Engineer: The target is a bacterial HTH merR-type domain-containing protein.

Target sequence: MLTIGKLGIAAGVKVPTIRYYEQIGLLPTPDRSAGNQRLYNAKAQHRLAFIRHARDLGFPLEAIRDLLSLSDTPEQYCAAADVIATEQLSAVKARIARLTALQAELERMITQCAKGTIADCRVIEVLSDHELCGEGHGARTATRCAP

Starting minibinder: SDIYEGLSPRQIEVAQAVDSIFDTLSSFLGKLMIELHKQGYSLGEAEEIAAKVENKIIAYLVKNLPPDAAKVLKEMHEGKKFDLDDIVEYLRNN

Backbone model:
């Protein structure tokens, strides 16, 4: 049995996120100690670790909910789990392709800067100017511009 | 069963207050994450916002609580020790 702080450390999950999972029904309401502390059994600990792992693989929250509901009804587990996993494998493959393309673009930019004159290294000029928004970040970070 | 063994009445008050703060704060932050998700923030964005809000609330409380409670709150939060038994153990040793 673990208290909420110890569970957070063991699973690498912040306490507010554990409380969030409880409030949306992904984790069950824990038992209480004599001192009124939340106590999480091995089932709850394994469930949190599964949620953490699925998030690390990029599963959206609703897919995680579907997988967890299937483990509660094991007779339906194999077929439905295969469909969900196949869809998530396609998403993971797409993420890998995007990250690979980003890596190649960054390597190309570094090679062009190392090979060219200062006039040919536009990335250095942009960063030195400090007037431009954060171009040259990964695709997911290209939209933010500090006021 | 006497989790407070060895503590003075004031130390028990401080332990209970800090424990109550962590319980209330984590509940509030969980509800904030629900609302942020409804507004279209990703779960990761909601976690980042909740962490910033948490730090601001802790800083405010540390500034405005009695010095002994403020010290315990600050030390427990910085050490990522959110459980009542951690708070009691800190008070026994300090």

Analyst: All structures and binding effects here are computed, and confirming them would take experiments.

Engineer: What happens with S27K and L29A in the binder's first helix?

Analyst: The pair is predicted to impair binding greatly, so the starting design remains the incumbent. Originally, S27 makes a backbone hydrogen bond with target Q23, and L29 rests against target P16. The variant cannot be placed reliably on the target, so contacts cannot show which substitution is responsible.

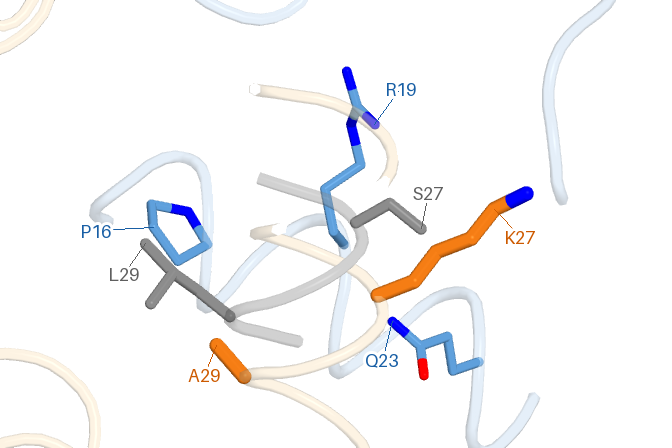
S27K and L29A near target P16, R19 and Q23, with old side chains gray, new ones orange and target residues blue. Only one of the repeated predictions is pictured each time, with dashes for its possible hydrogen bonds; only those that persist from model to model count as bonds in the text.

Engineer: What about K31E in helix 1 with L43E in helix 2?

Analyst: That is computed to be unfavorable and is dropped. Binder position 31 keeps its backbone hydrogen bond with target Q23. L43 lies against target Y20 and R55, whereas glutamate keeps only the R55 contact. Losing nonpolar cover for the tyrosine may matter, though the substitutions are not separated.

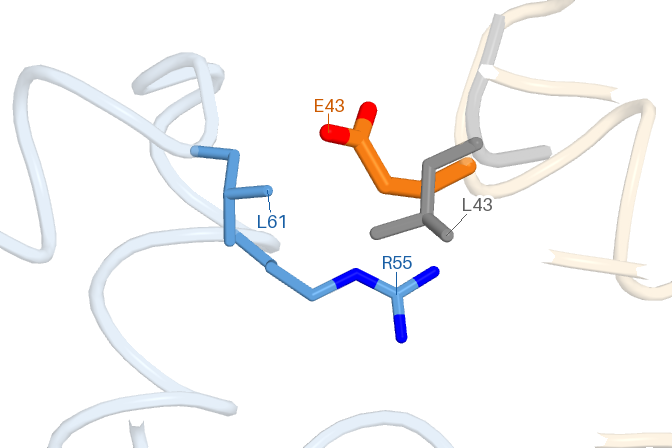
L43E near target R55 and L61, with the old binder overlaid on the new pose.

Engineer: And S27G alone?

Analyst: It is predicted to improve binding and becomes the incumbent. The backbone hydrogen bond with target Q23 survives without the serine side chain. Glycine may let the helices fit together more easily, but the unchanged contact does not explain the gain.

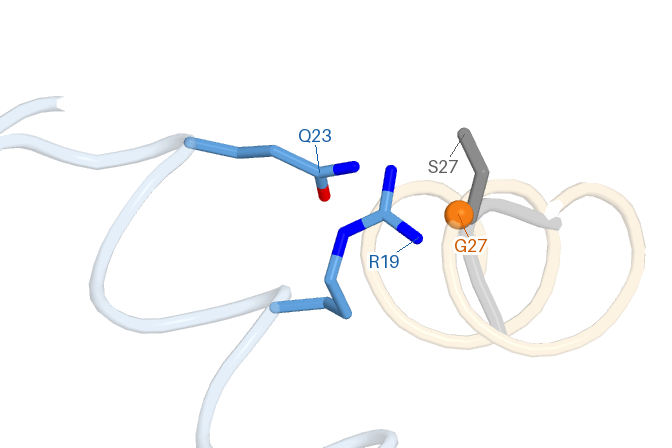
S27G beside target R19 and Q23.

Engineer: How does D86N in helix 4 fare?

Analyst: By the model, it is less likely to bind, so D86 stays. The aspartate forms a salt bridge with target K6, which asparagine only grazes. As the two side chains are similar in size, the negative charge is probably what counts.

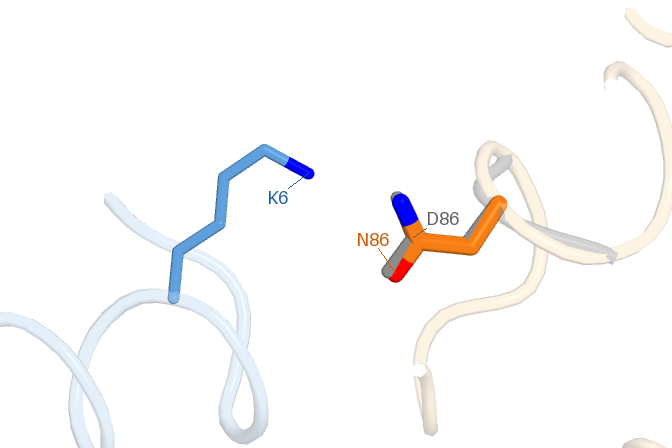
D86N beside target K6.

Engineer: What does I34F do in helix 1?

Analyst: It is predicted to impair binding and is set aside. I34 nestles against target Y20, Q23 and I24. Phenylalanine loses the Q23 contact, and binder E47 stops packing against target T17. The rigid ring may fit this patch less well than isoleucine.

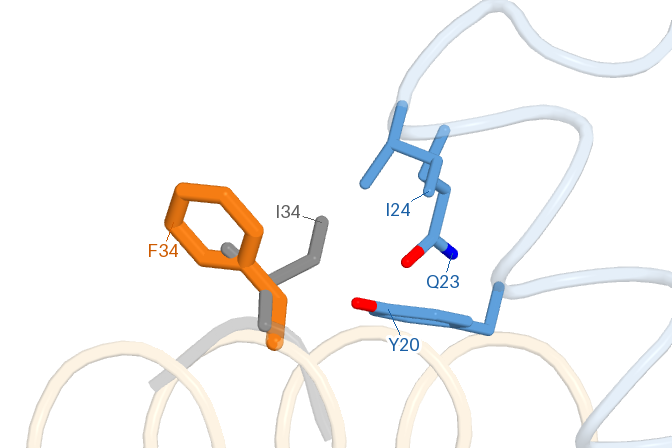
I34F among target Y20, Q23 and I24.

Engineer: Suppose helix 1 takes D19Y and H37E.

Analyst: The combination is computed to be favorable, and both join G27 in the incumbent. D19 has no lasting partner, while Y19 lies against target Q37. H37 only skims target Y20 and L61, while E37 packs against Y20 and hydrogen-bonds to it, as suits a carboxylate near a tyrosine hydroxyl. Binder L84 also gains contact with target G35, although E47 loses packing against target T17. Either substitution could supply the benefit.

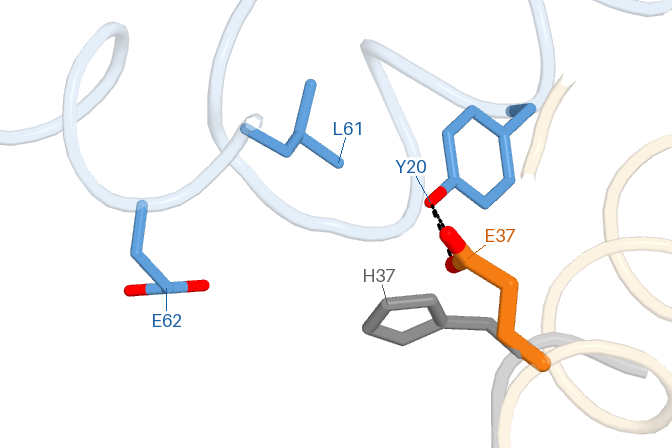
H37E near target Y20, L61 and E62.

Engineer: What about S26D, in the same helix?

Analyst: This variant is less likely to bind, by the model, so serine is retained. S26 hydrogen-bonds to target R19. Aspartate might seem a natural partner for arginine, but it settles against target V15 instead. Binder F82 loses its own V15 contact, and D83 loses its hydrogen bond to the target I4 backbone, suggesting that the nearby binder loop is disturbed.

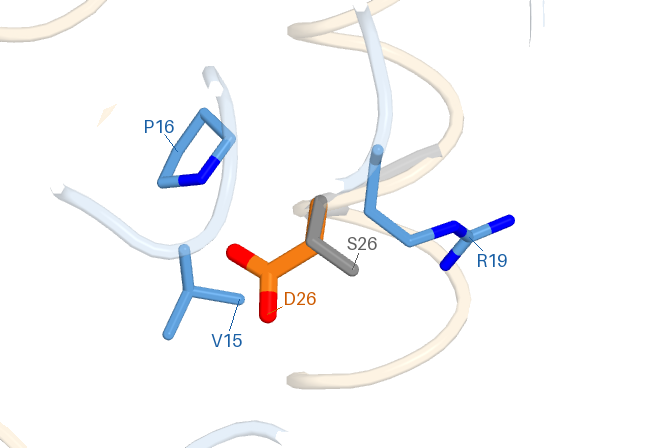
S26D near target V15, P16 and R19.

Engineer: And I34F together with D83S in that loop?

Analyst: They are computed to be strongly unfavorable, and neither is kept. No dependable bound arrangement emerges. In the incumbent, I34 contacts target Y20 and I24. D83 hydrogen-bonds to target T3 and the backbone of I4, G5 and K6, and forms a salt bridge with K6. Aspartate suits the exposed amides at the start of a helix, so its loss plausibly adds to the penalty seen earlier for I34F.

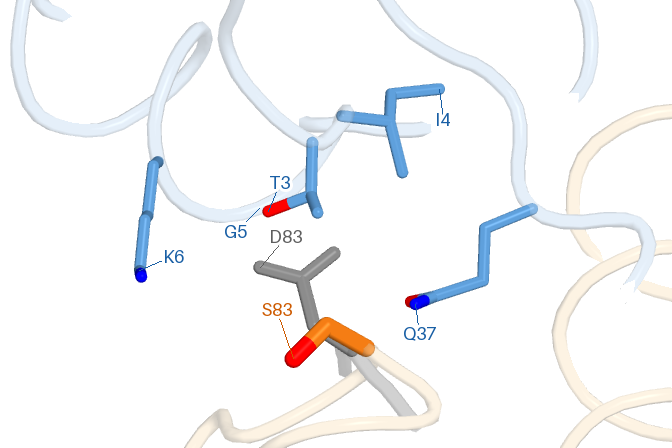
D83S beside target T3, I4, G5 and K6.

Engineer: How about Y19T in helix 1 with D85L in helix 4?

Analyst: These are predicted to impair binding severely, leaving the incumbent in place. Threonine gives up the tyrosine's contact with target Q37. Leucine trades the D85 salt bridge with target K6 for a faint touch on Q37. Binder D83 also loses its K6 salt bridge and its bond to the target I4 backbone. The weakened network around K6 may contribute, but Y19T could share the blame.

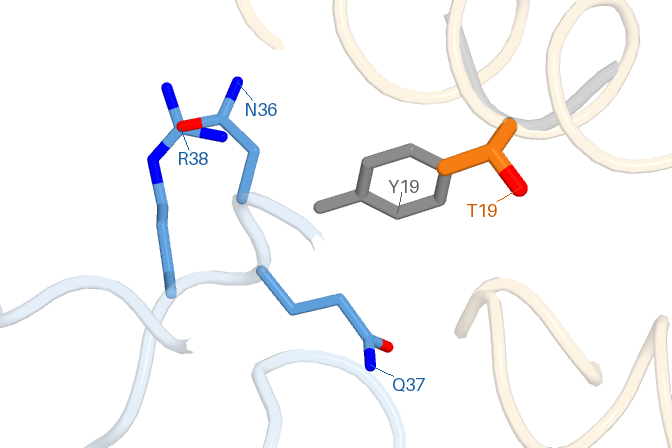
Y19T near target N36, Q37 and R38.

Engineer: What comes of S26A with E54L in helix 2?

Analyst: By the model, that variant is much less likely to bind, and it is discarded. Alanine lacks the hydroxyl that bonds to target R19, and binder D23 loses its backbone hydrogen bond and salt bridge to that arginine too. E54 only brushes target P16, and L54 has no consistent partner. Binder E37 loses packing against target Y20, while L43 and E47 gain packing against target Y21 and T17, respectively. The loosened hold on R19 is a plausible cause, though neither substitution is isolated.

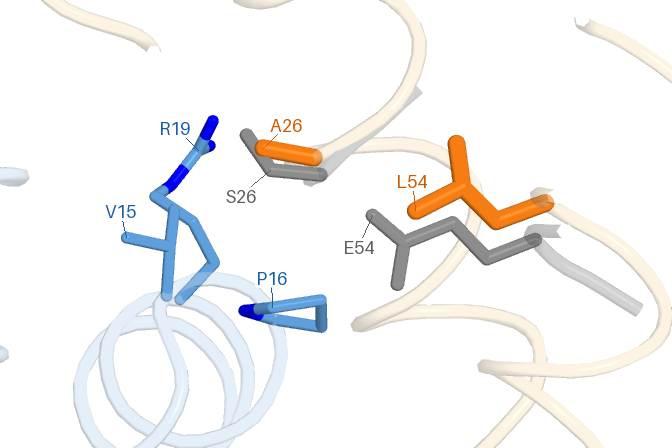
S26A and E54L with target V15, P16 and R19.

Engineer: What does I34L do?

Analyst: It is computed to be unfavorable, so I34 remains. Leucine still reaches target Y20 and I24, but binder E37 no longer packs against Y20. Taken with I34F, this suggests that isoleucine's particular shape matters beyond its hydrophobicity.

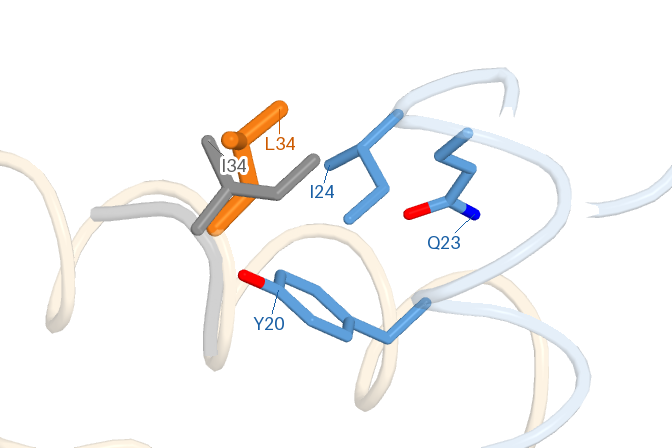
I34L among target Y20, Q23 and I24.

Engineer: And I34F paired with D83W?

Analyst: The pair is predicted to impair binding sharply and is not adopted. Its placement is too uncertain to assign new contacts. Bulky, neutral tryptophan presumably cannot reproduce the aspartate's polar network with target T3 through K6, but I34F again alters the residue facing target Y20 and I24, so the effects cannot be divided.

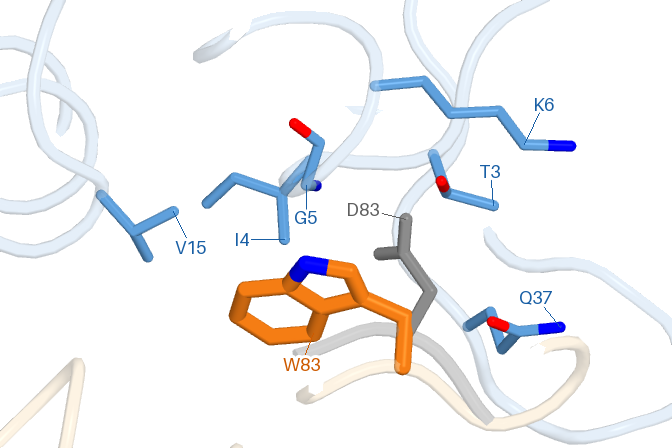
D83W near target T3, I4, G5, K6 and V15.

Engineer: What about G79N in helix 3?

Analyst: It is computed to be roughly neutral, and the incumbent keeps glycine. Neither residue makes sustained contact with the target. Binder D83 loses its hydrogen bond to the target I4 backbone, so that loss alone appears tolerable.

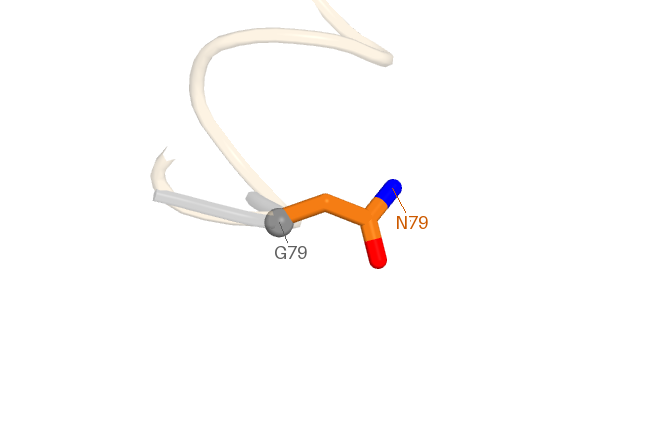
G79N, with no target residue close enough to be drawn.

Engineer: How does E47T in helix 2 turn out?

Analyst: It is far less likely to bind, by the model, so E47 stays. Glutamate hydrogen-bonds to target T17 and forms a salt bridge with target R55, whereas threonine scarcely reaches T17. The binder shifts, and its E37 loses packing against target Y20. Glutamate's length and charge probably help hold the binder in position.

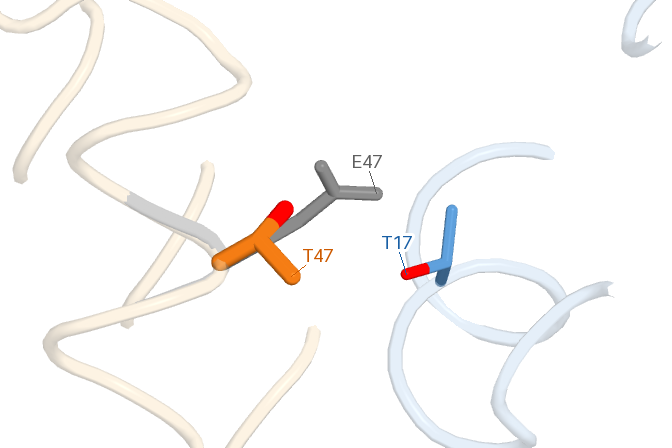
E47T near target T17, with the old binder overlaid on the new pose.

Engineer: What if helix 1 carries D23M and E37R?

Analyst: That is predicted to impair binding, and both are left out. Methionine keeps the backbone hydrogen bond with target R19 and adds contact with target I4, but forfeits the aspartate's salt bridges with target R19 and R38. R37 lies against target Y20 without the glutamate's hydrogen bond, and binder M33 loses contact with target T17. The added packing apparently does not repay these losses.

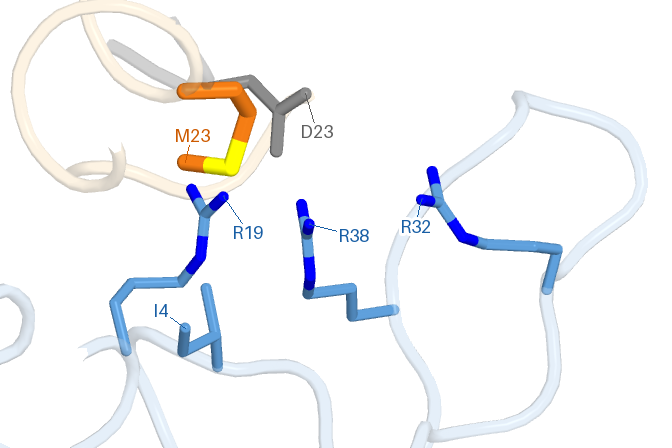
D23M near target I4, R19, R32 and R38.

Engineer: What about G30A in helix 1 with A51D in helix 2?

Analyst: This variant is more likely to bind, by the model, and becomes the incumbent. G30 hardly meets target P16, Y20 and Q23, while alanine packs against R19 and Y20. A51 only grazes target K14, while aspartate forms a salt bridge with it. Binder K31 loses its backbone hydrogen bond with target Q23. Filling a small gap and pairing a charge could both help, but their shares are unknown.

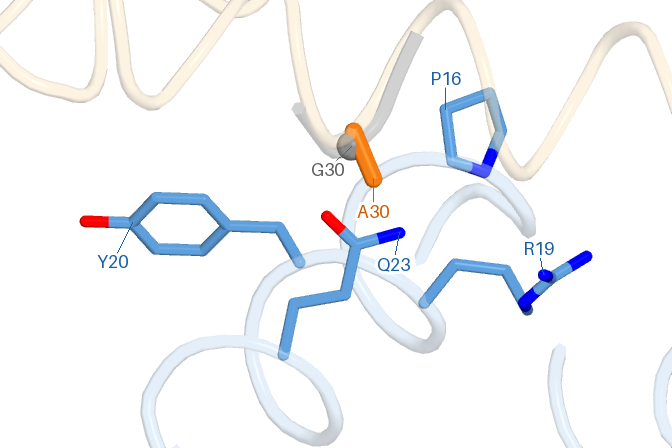
G30A among target P16, R19, Y20 and Q23.

Engineer: And M33L in helix 1 with D51Q?

Analyst: Together they are computed to be unfavorable, so the incumbent stands. Flexible M33 spans target P16, T17 and Y20, while the shorter, branched leucine retains only Y20. Glutamine turns the salt bridge with target K14 into a hydrogen bond. Either change might account for the decline.

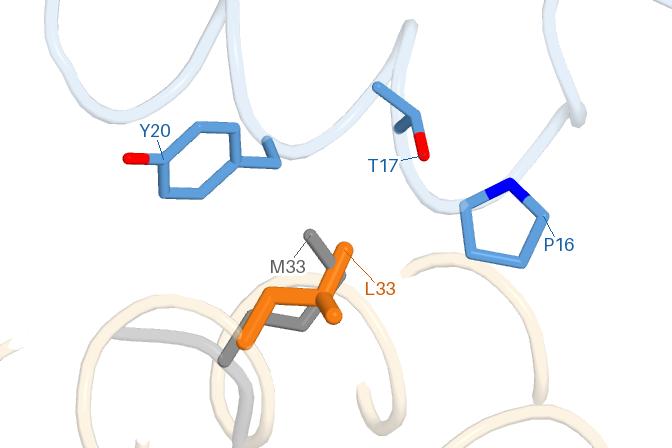
M33L beside target P16, T17 and Y20.

Engineer: Which design is best overall?

Analyst: The one carrying D19Y, S27G, G30A, H37E and A51D. By the model, it is far more likely to bind than the starting design, and its interface is predicted with confidence.

Final sequence: SDIYEGLSPRQIEVAQAVYSIFDTLSGFLAKLMIELEKQGYSLGEAEEIADKVENKIIAYLVKNLPPDAAKVLKEMHEGKKFDLDDIVEYLRNN

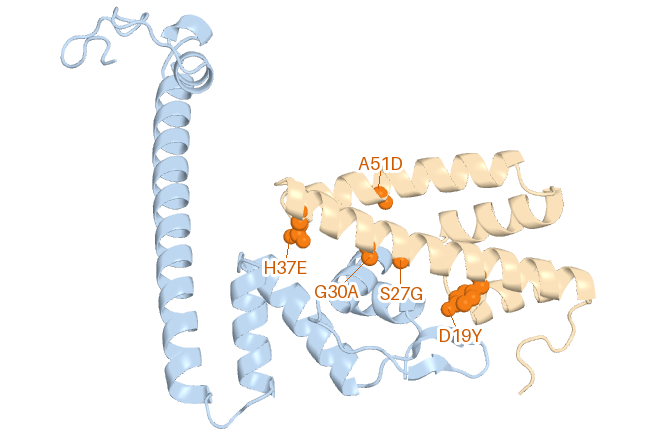
The final complex, with the target pale blue, the binder pale orange and side chains that differ from the start as orange spheres.

Engineer: What does this target want from a binder?

Analyst: The predictions favor acidic side chains facing its basic residues: binder D23 at target R19 and R38, E47 at R55, D51 at K14, and D83, D85 and D86 around K6. They also favor well-placed hydrogen bonds, from binder S26 to target R19, E37 to Y20, E47 to T17, and D83 to the start of the target's first helix.

Across target P16, Y20 and I24, they favor closely fitting nonpolar side chains, supplied by binder L29, M33, I34 and L43, with small residues at G27 and A30. Binder Y19 and L84 cover target Q37. Support is most direct for binder S26, G27, I34, E47 and D86, since the other preferences rest on paired substitutions or contacts alone.

The predictions argue against shortening and neutralizing binder E47, removing the acids around target K6, replacing binder S26 even with aspartate, or exchanging I34 for leucine or phenylalanine.